# Side-chain substitutions in a nanobody against a CopG family regulator

The target is a CopG family transcriptional regulator from Thermococcus.

Target sequence: MGKKEYKKLNVLMHVETYRSLKEYSEENNIAMIKVIIKALNFSIKHLDKFKKFLQQYADFISDDITTLRTFSVSEINHERIKVWAEKLGLSMSTWVDSAVAFYLAKRQKI

Starting nanobody, numbered sequentially along the chain: QVQLQESGGGLVQPGGSLRLSCAASGTDLADSVNGWYRQAPGKERELVASIVIKRRAKYAESVEGRFTISRDNVKNTLYLQMNSLKPEDTAMYYCRDDGDDSWGQGTQVTVSS

All structures and binding effects described here are predicted by computation, and none has been measured.

1. A note on A30→F: it greatly weakens predicted affinity relative to the starting design. Binder A30, in CDR1, rests its methyl group against target K106. With phenylalanine there, no reliable placement of the nanobody emerges, so there are no new contacts to inspect. A plausible reading is that the ring needs more room than this spot offers. The starting design remains the running best.

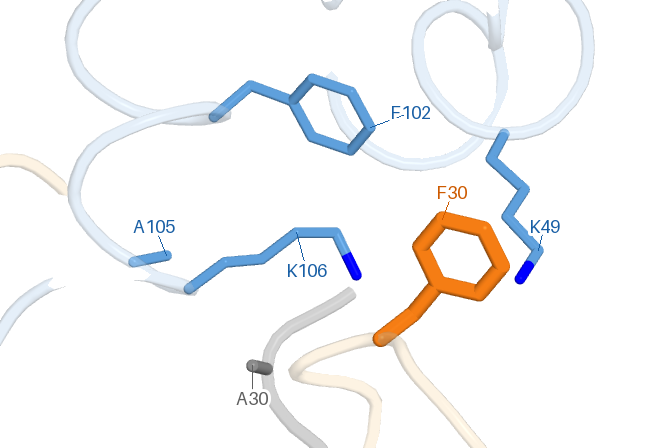
A30→F overlaid on the earlier pose near target K49, F102, A105 and K106, with the old side chain gray, the new one orange and target residues blue. In every panel, a dashed line is a polar contact in that particular model; the text goes by what most predictions agree on, which may be fewer bonds.

2. Basically, K58→G pushes predicted binding sharply downward. Binder K58, in CDR2, lies against target F60, hydrogen-bonds to its backbone and forms salt bridges with target D63 and D64. Glycine offers neither the hydrocarbon stem nor the charged tip for these jobs, which may be why the mutant has no dependable pose. K58 stays.

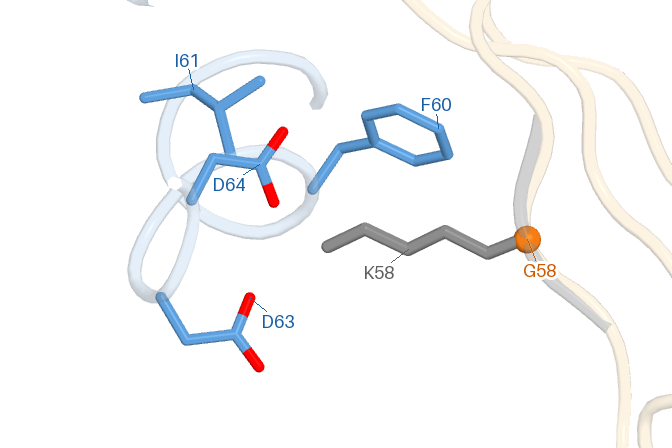
K58→G overlaid on the earlier pose, with target F60, I61, D63 and D64.

3. Think of D28→G as a major downgrade to modelled binding. Binder D28, in CDR1, pairs its negative charge with target K106. Glycine removes that charge and may also loosen the loop. The mutant's placement is too uncertain to separate these effects, and D28 is retained.

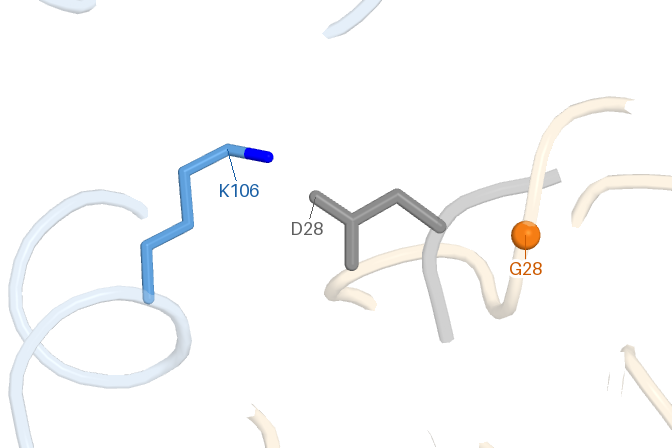
D28→G overlaid on the earlier pose, beside target K106.

4. Predicted binding by the K58→E mutant trails far behind that of the running best. No convincing complex forms, but glutamate would bring a negative charge to where lysine pairs with target D63 and D64. Repulsion is a reasonable suspicion, although the glycine mutant suggests that losing lysine is costly enough by itself. The substitution is dropped.

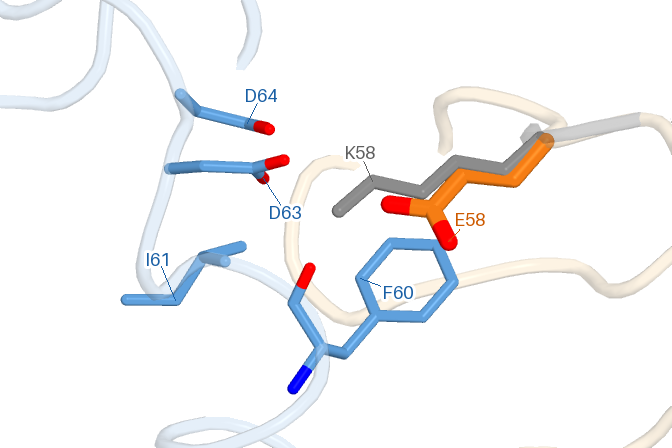
K58→E overlaid on the earlier pose, with target F60, I61, D63 and D64.

5. When S50→G is applied, binding is expected to weaken severely. Binder S50, in CDR2, only grazes target F60, and the mutant cannot be placed with confidence. So faint a contact does not explain so large a loss. Serine may instead help support the nanobody's local shape, and it stays.

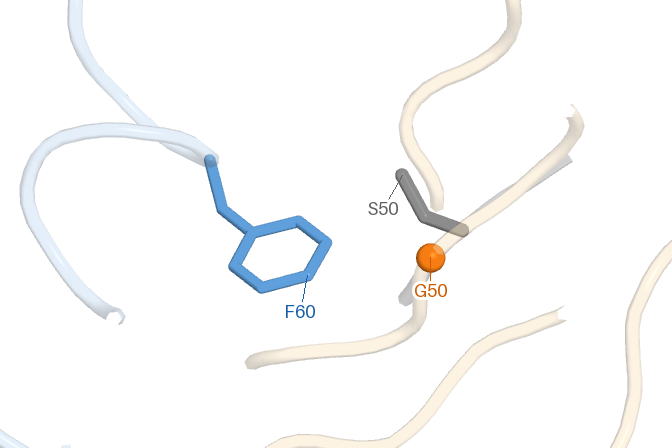
S50→G beside target F60.

6. D98→L, compared with the running best, is predicted to enhance affinity. Binder D98, in CDR3, sits against target Q56, whereas leucine hardly reaches it. Nearby, binder D100 gains a salt bridge with target K52. The benefit may come from that pairing, or from removing a charge that is costly to shield from water. L98 is carried forward.

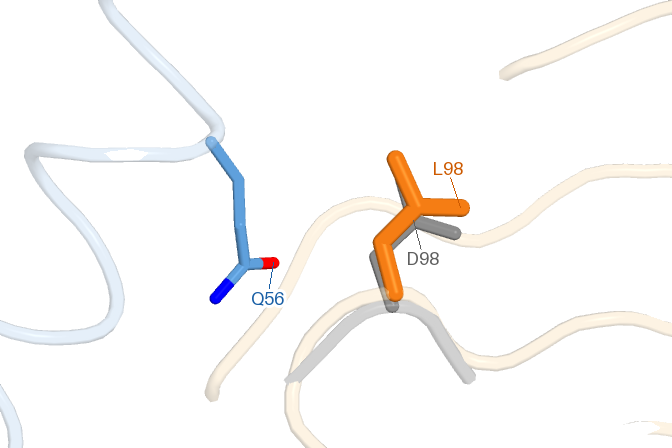
D98→L beside target Q56.

7. A note on A30→G: it weakens predicted affinity relative to the new running best. Binder A30 nestles against target K106, while glycine only brushes target A105 and K106. The methyl group seems to supply useful packing, or to steady the loop, so alanine is kept.

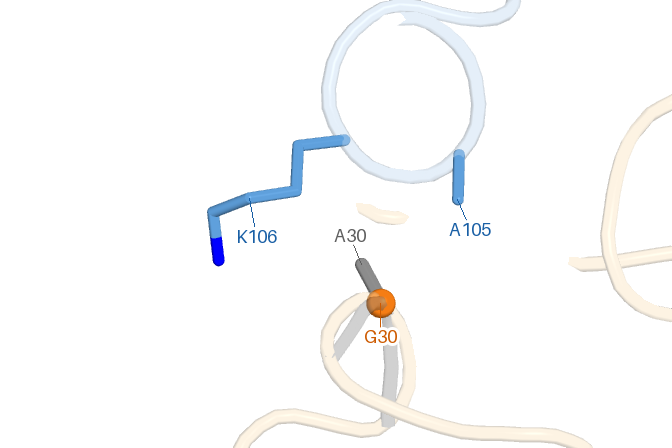
A30→G near target A105 and K106.

8. Basically, D31→S pushes computed binding downward. Binder D31, in CDR1, forms salt bridges with target K49 and K106. Serine manages a hydrogen bond to K106, and binder R55 gains contact with target E16. A neutral hydroxyl appears to be a poor replacement for a carboxylate between lysines, and D31 remains.

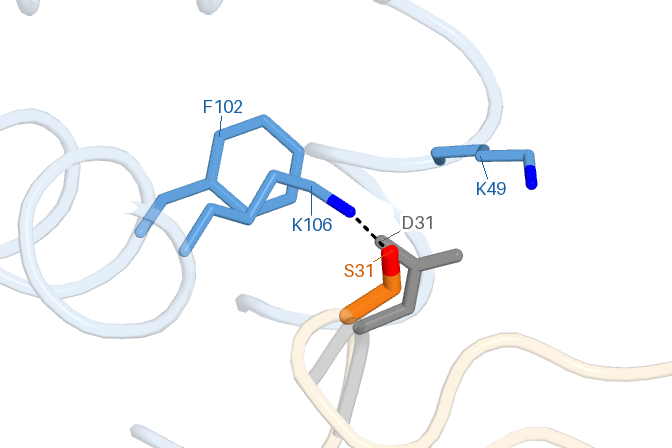
D31→S with target K49, F102 and K106.

9. Think of R55→Q as a steep downgrade to predicted binding. Binder R55, in CDR2, lies along target R19 and S20 and forms a salt bridge with target E23. The mutant yields no trustworthy pose. Glutamine is shorter and uncharged, so lost reach and lost charge could both contribute. Arginine stays.

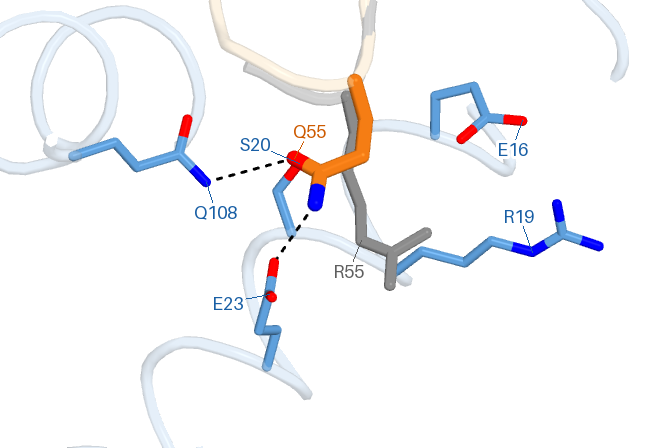
R55→Q with target E16, R19, S20, E23 and Q108.

10. R56→Y, compared with the running best, is predicted to enhance affinity greatly. Binder R56, in CDR2, contacts target E16, F60, I61 and D64, with a salt bridge to D64. Tyrosine keeps these neighbours, adds target H14 and hydrogen-bonds to D64. Its rigid ring probably fills the patch better while still offering the aspartate a polar partner. Elsewhere, binder D31 and D72 gain packing against target K49 and I110, respectively. The salt bridges from binder K58 to target D63 and from binder D100 to target K52 disappear, so neither seems essential. Y56 joins L98 in the running best.

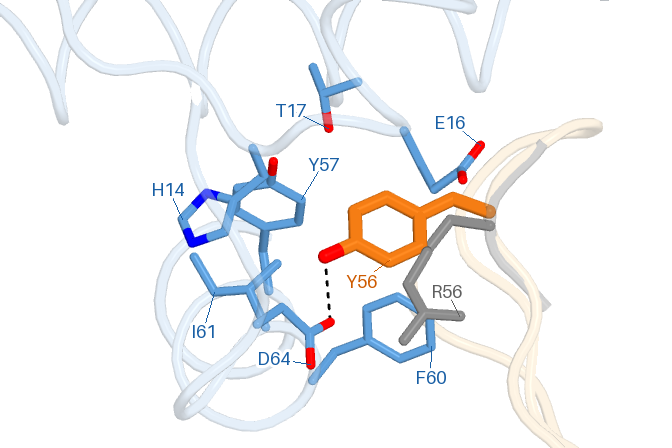
R56→Y among target H14, E16, T17, Y57, F60, I61 and D64.

11. A note on R55→M: it weakens modelled affinity. In the running best, binder R55 still touches target R19 and S20, but it now sits near the like charge of R19 and lacks its bridge to target E23. Methionine contacts R19 and E23 and loses S20. Removing an apparent repulsion thus brings no net gain, perhaps because arginine still suits the nearby acidic residues. R55 is retained.

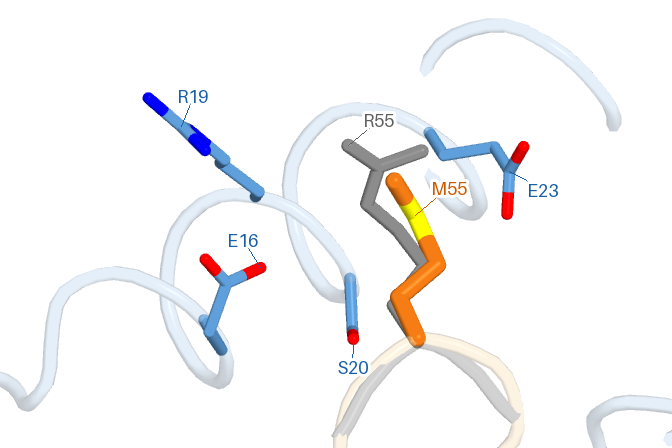
R55→M with target E16, R19, S20 and E23.

12. Basically, A30→V pushes predicted binding downward. Valine touches target K106 as alanine does, but binder D28 loses its salt bridge to that lysine, and binder framework residue R71 loses its hydrogen bond to the backbone of target A105. The branched side chain probably nudges its neighbours out of position. Taken with the glycine and phenylalanine mutants, this suggests a space sized for alanine, which stays.

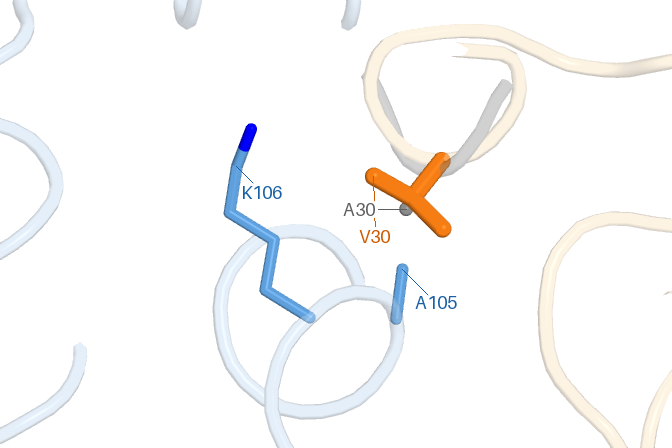
A30→V near target A105 and K106.

13. Think of K54→L as a downgrade to computed binding. Binder K54, in CDR2, leans on target Q108 and hydrogen-bonds to it through the binder's backbone. Leucine preserves both interactions, so the contacts do not explain the loss. Lysine may simply be more comfortable at a partly exposed position, and it is kept.

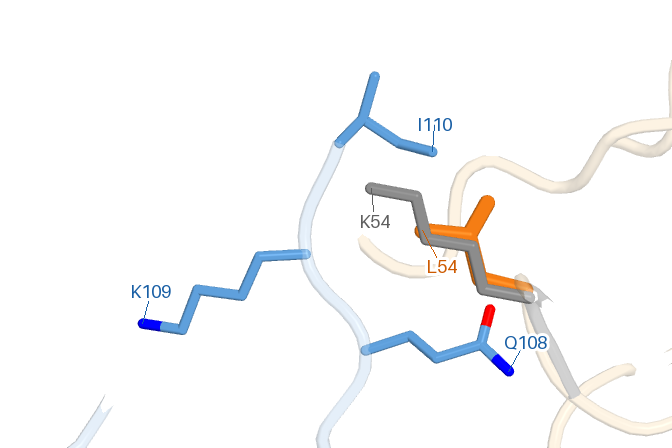
K54→L with target Q108, K109 and I110.

14. Predicted binding by the V33→E mutant falls far short of that of the running best. Binder V33, in CDR1, presses against target Q56 and F60, and its backbone hydrogen-bonds to Q56. Glutamate keeps that bond and the F60 contact but gives up the packing against Q56. Binder S50 also parts from target F60, and binder V52 from target F53 and Y57. A charge likely disrupts this aromatic patch, and a new hydrogen bond from binder K54 to the backbone of target I110 does not compensate. V33 remains.

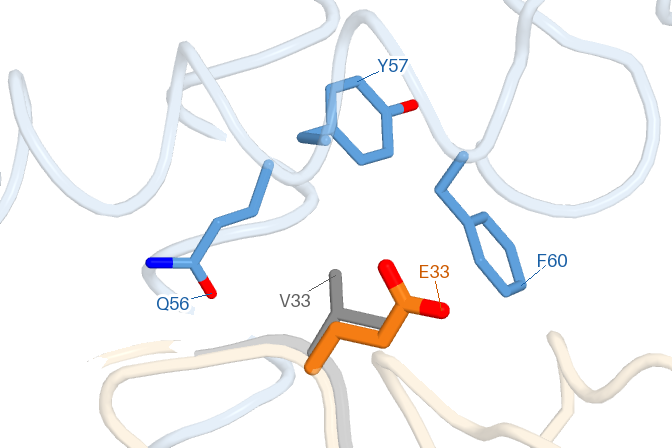
V33→E with target Q56, Y57 and F60.

15. When S50→V is applied, predicted binding persists essentially unchanged. Binder S50 by now rests against target F60, and valine does likewise, while binder R71 loses its hydrogen bond to the backbone of target A105. The hydroxyl seems dispensable, although the earlier glycine mutant suggests that having a side chain matters. With no clear gain, the running best keeps serine.

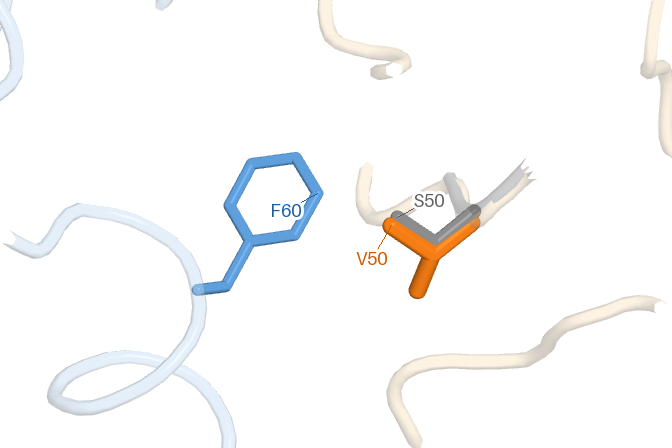
S50→V beside target F60.

16. Y56→E, compared with the running best, is predicted to reduce affinity sharply. The binder loses tyrosine's packing against target H14, E16, F60, I61 and D64, along with the hydrogen bond to D64. Glutamate instead lies near the like charge of target E16, and binder D31 loses its packing against target K49. Lost surface contact and repulsion probably act together. Y56 stays.

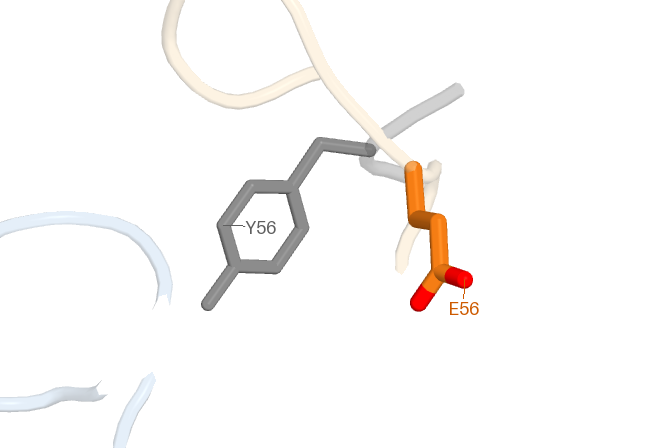
Y56→E with the old binder overlaid on the new pose, where no target residue is close enough to be drawn.

17. A note on K54→F: it greatly weakens predicted affinity. Phenylalanine touches target I110 but gives up both the packing and the backbone hydrogen bond that binder K54 makes with target Q108. Leucine preserves those interactions and suffers less, so their loss may add to a general cost of replacing this lysine with a hydrophobic residue. K54 is retained.

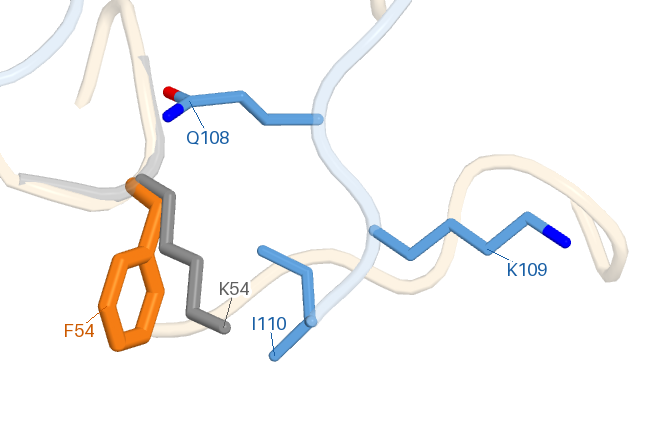
K54→F with target Q108, K109 and I110.

18. Basically, S32→G pushes predicted binding upward. Binder position 32, in CDR1, only skims target F53 and Q56 with either residue, so its own contacts do not explain the gain. Around it, binder V33 reaches target F53, binder I53 reaches target S20, and binder K54 hydrogen-bonds to the backbone of target I110. Glycine's small size or backbone freedom may let the loops settle closer. G32 is carried forward.

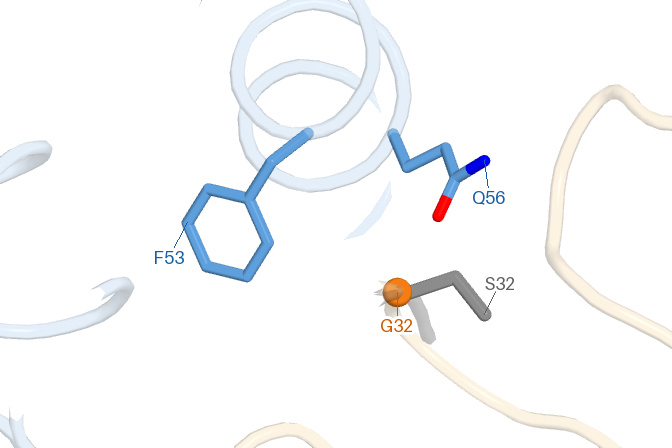
S32→G near target F53 and Q56.

The best design overall is S32→G + R56→Y + D98→L. Its interface is modelled with confidence, and its predicted binding is far better than that of the starting nanobody.

Final sequence: QVQLQESGGGLVQPGGSLRLSCAASGTDLADGVNGWYRQAPGKERELVASIVIKRYAKYAESVEGRFTISRDNVKNTLYLQMNSLKPEDTAMYYCRDLGDDSWGQGTQVTVSS

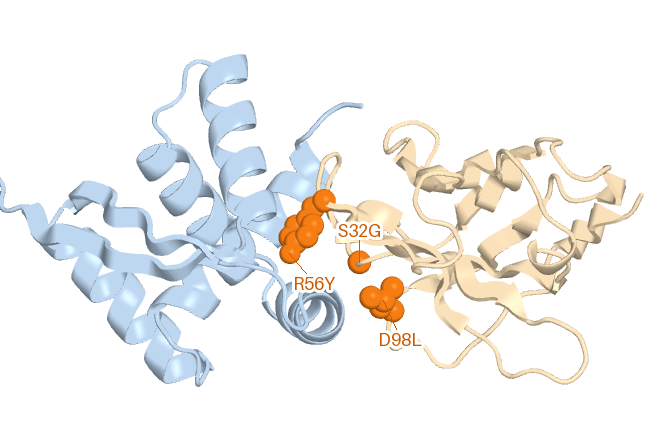
The whole final complex, with the target pale blue, the binder pale orange and the changed residues of S32→G + R56→Y + D98→L as orange spheres.

The predictions favor a binder that covers the target's aromatic patch of F53, Y57 and F60 with nonpolar side chains. Binder V33 and V52 do this, helped by a small side chain at 50, either serine or valine, and by L98, which meets F60 in the final complex. Beside the patch, tyrosine at binder position 56 gives the largest predicted gain, combining broad packing with a hydrogen bond to target D64. Glycine is favored over serine at 32, apparently for the fit it allows its neighbours.

Around this core, the predictions favor matching charges. Target K49 and K106 call for the acidic binder residues D28 and D31, with a compact alanine at 30, while target D64 and the backbone of F60 call for lysine at 58. Binder K54 and R55 outperform every neutral replacement tried, even without salt bridges in the final model. Binder framework residues R71 and N73 add hydrogen bonds to the backbone of target A105.

The predictions argue against glutamate at binder positions 33, 56 and 58, serine at 31, larger side chains at 30, hydrophobic replacements at 54 and 55, and glycine at 28, 30, 50 and 58.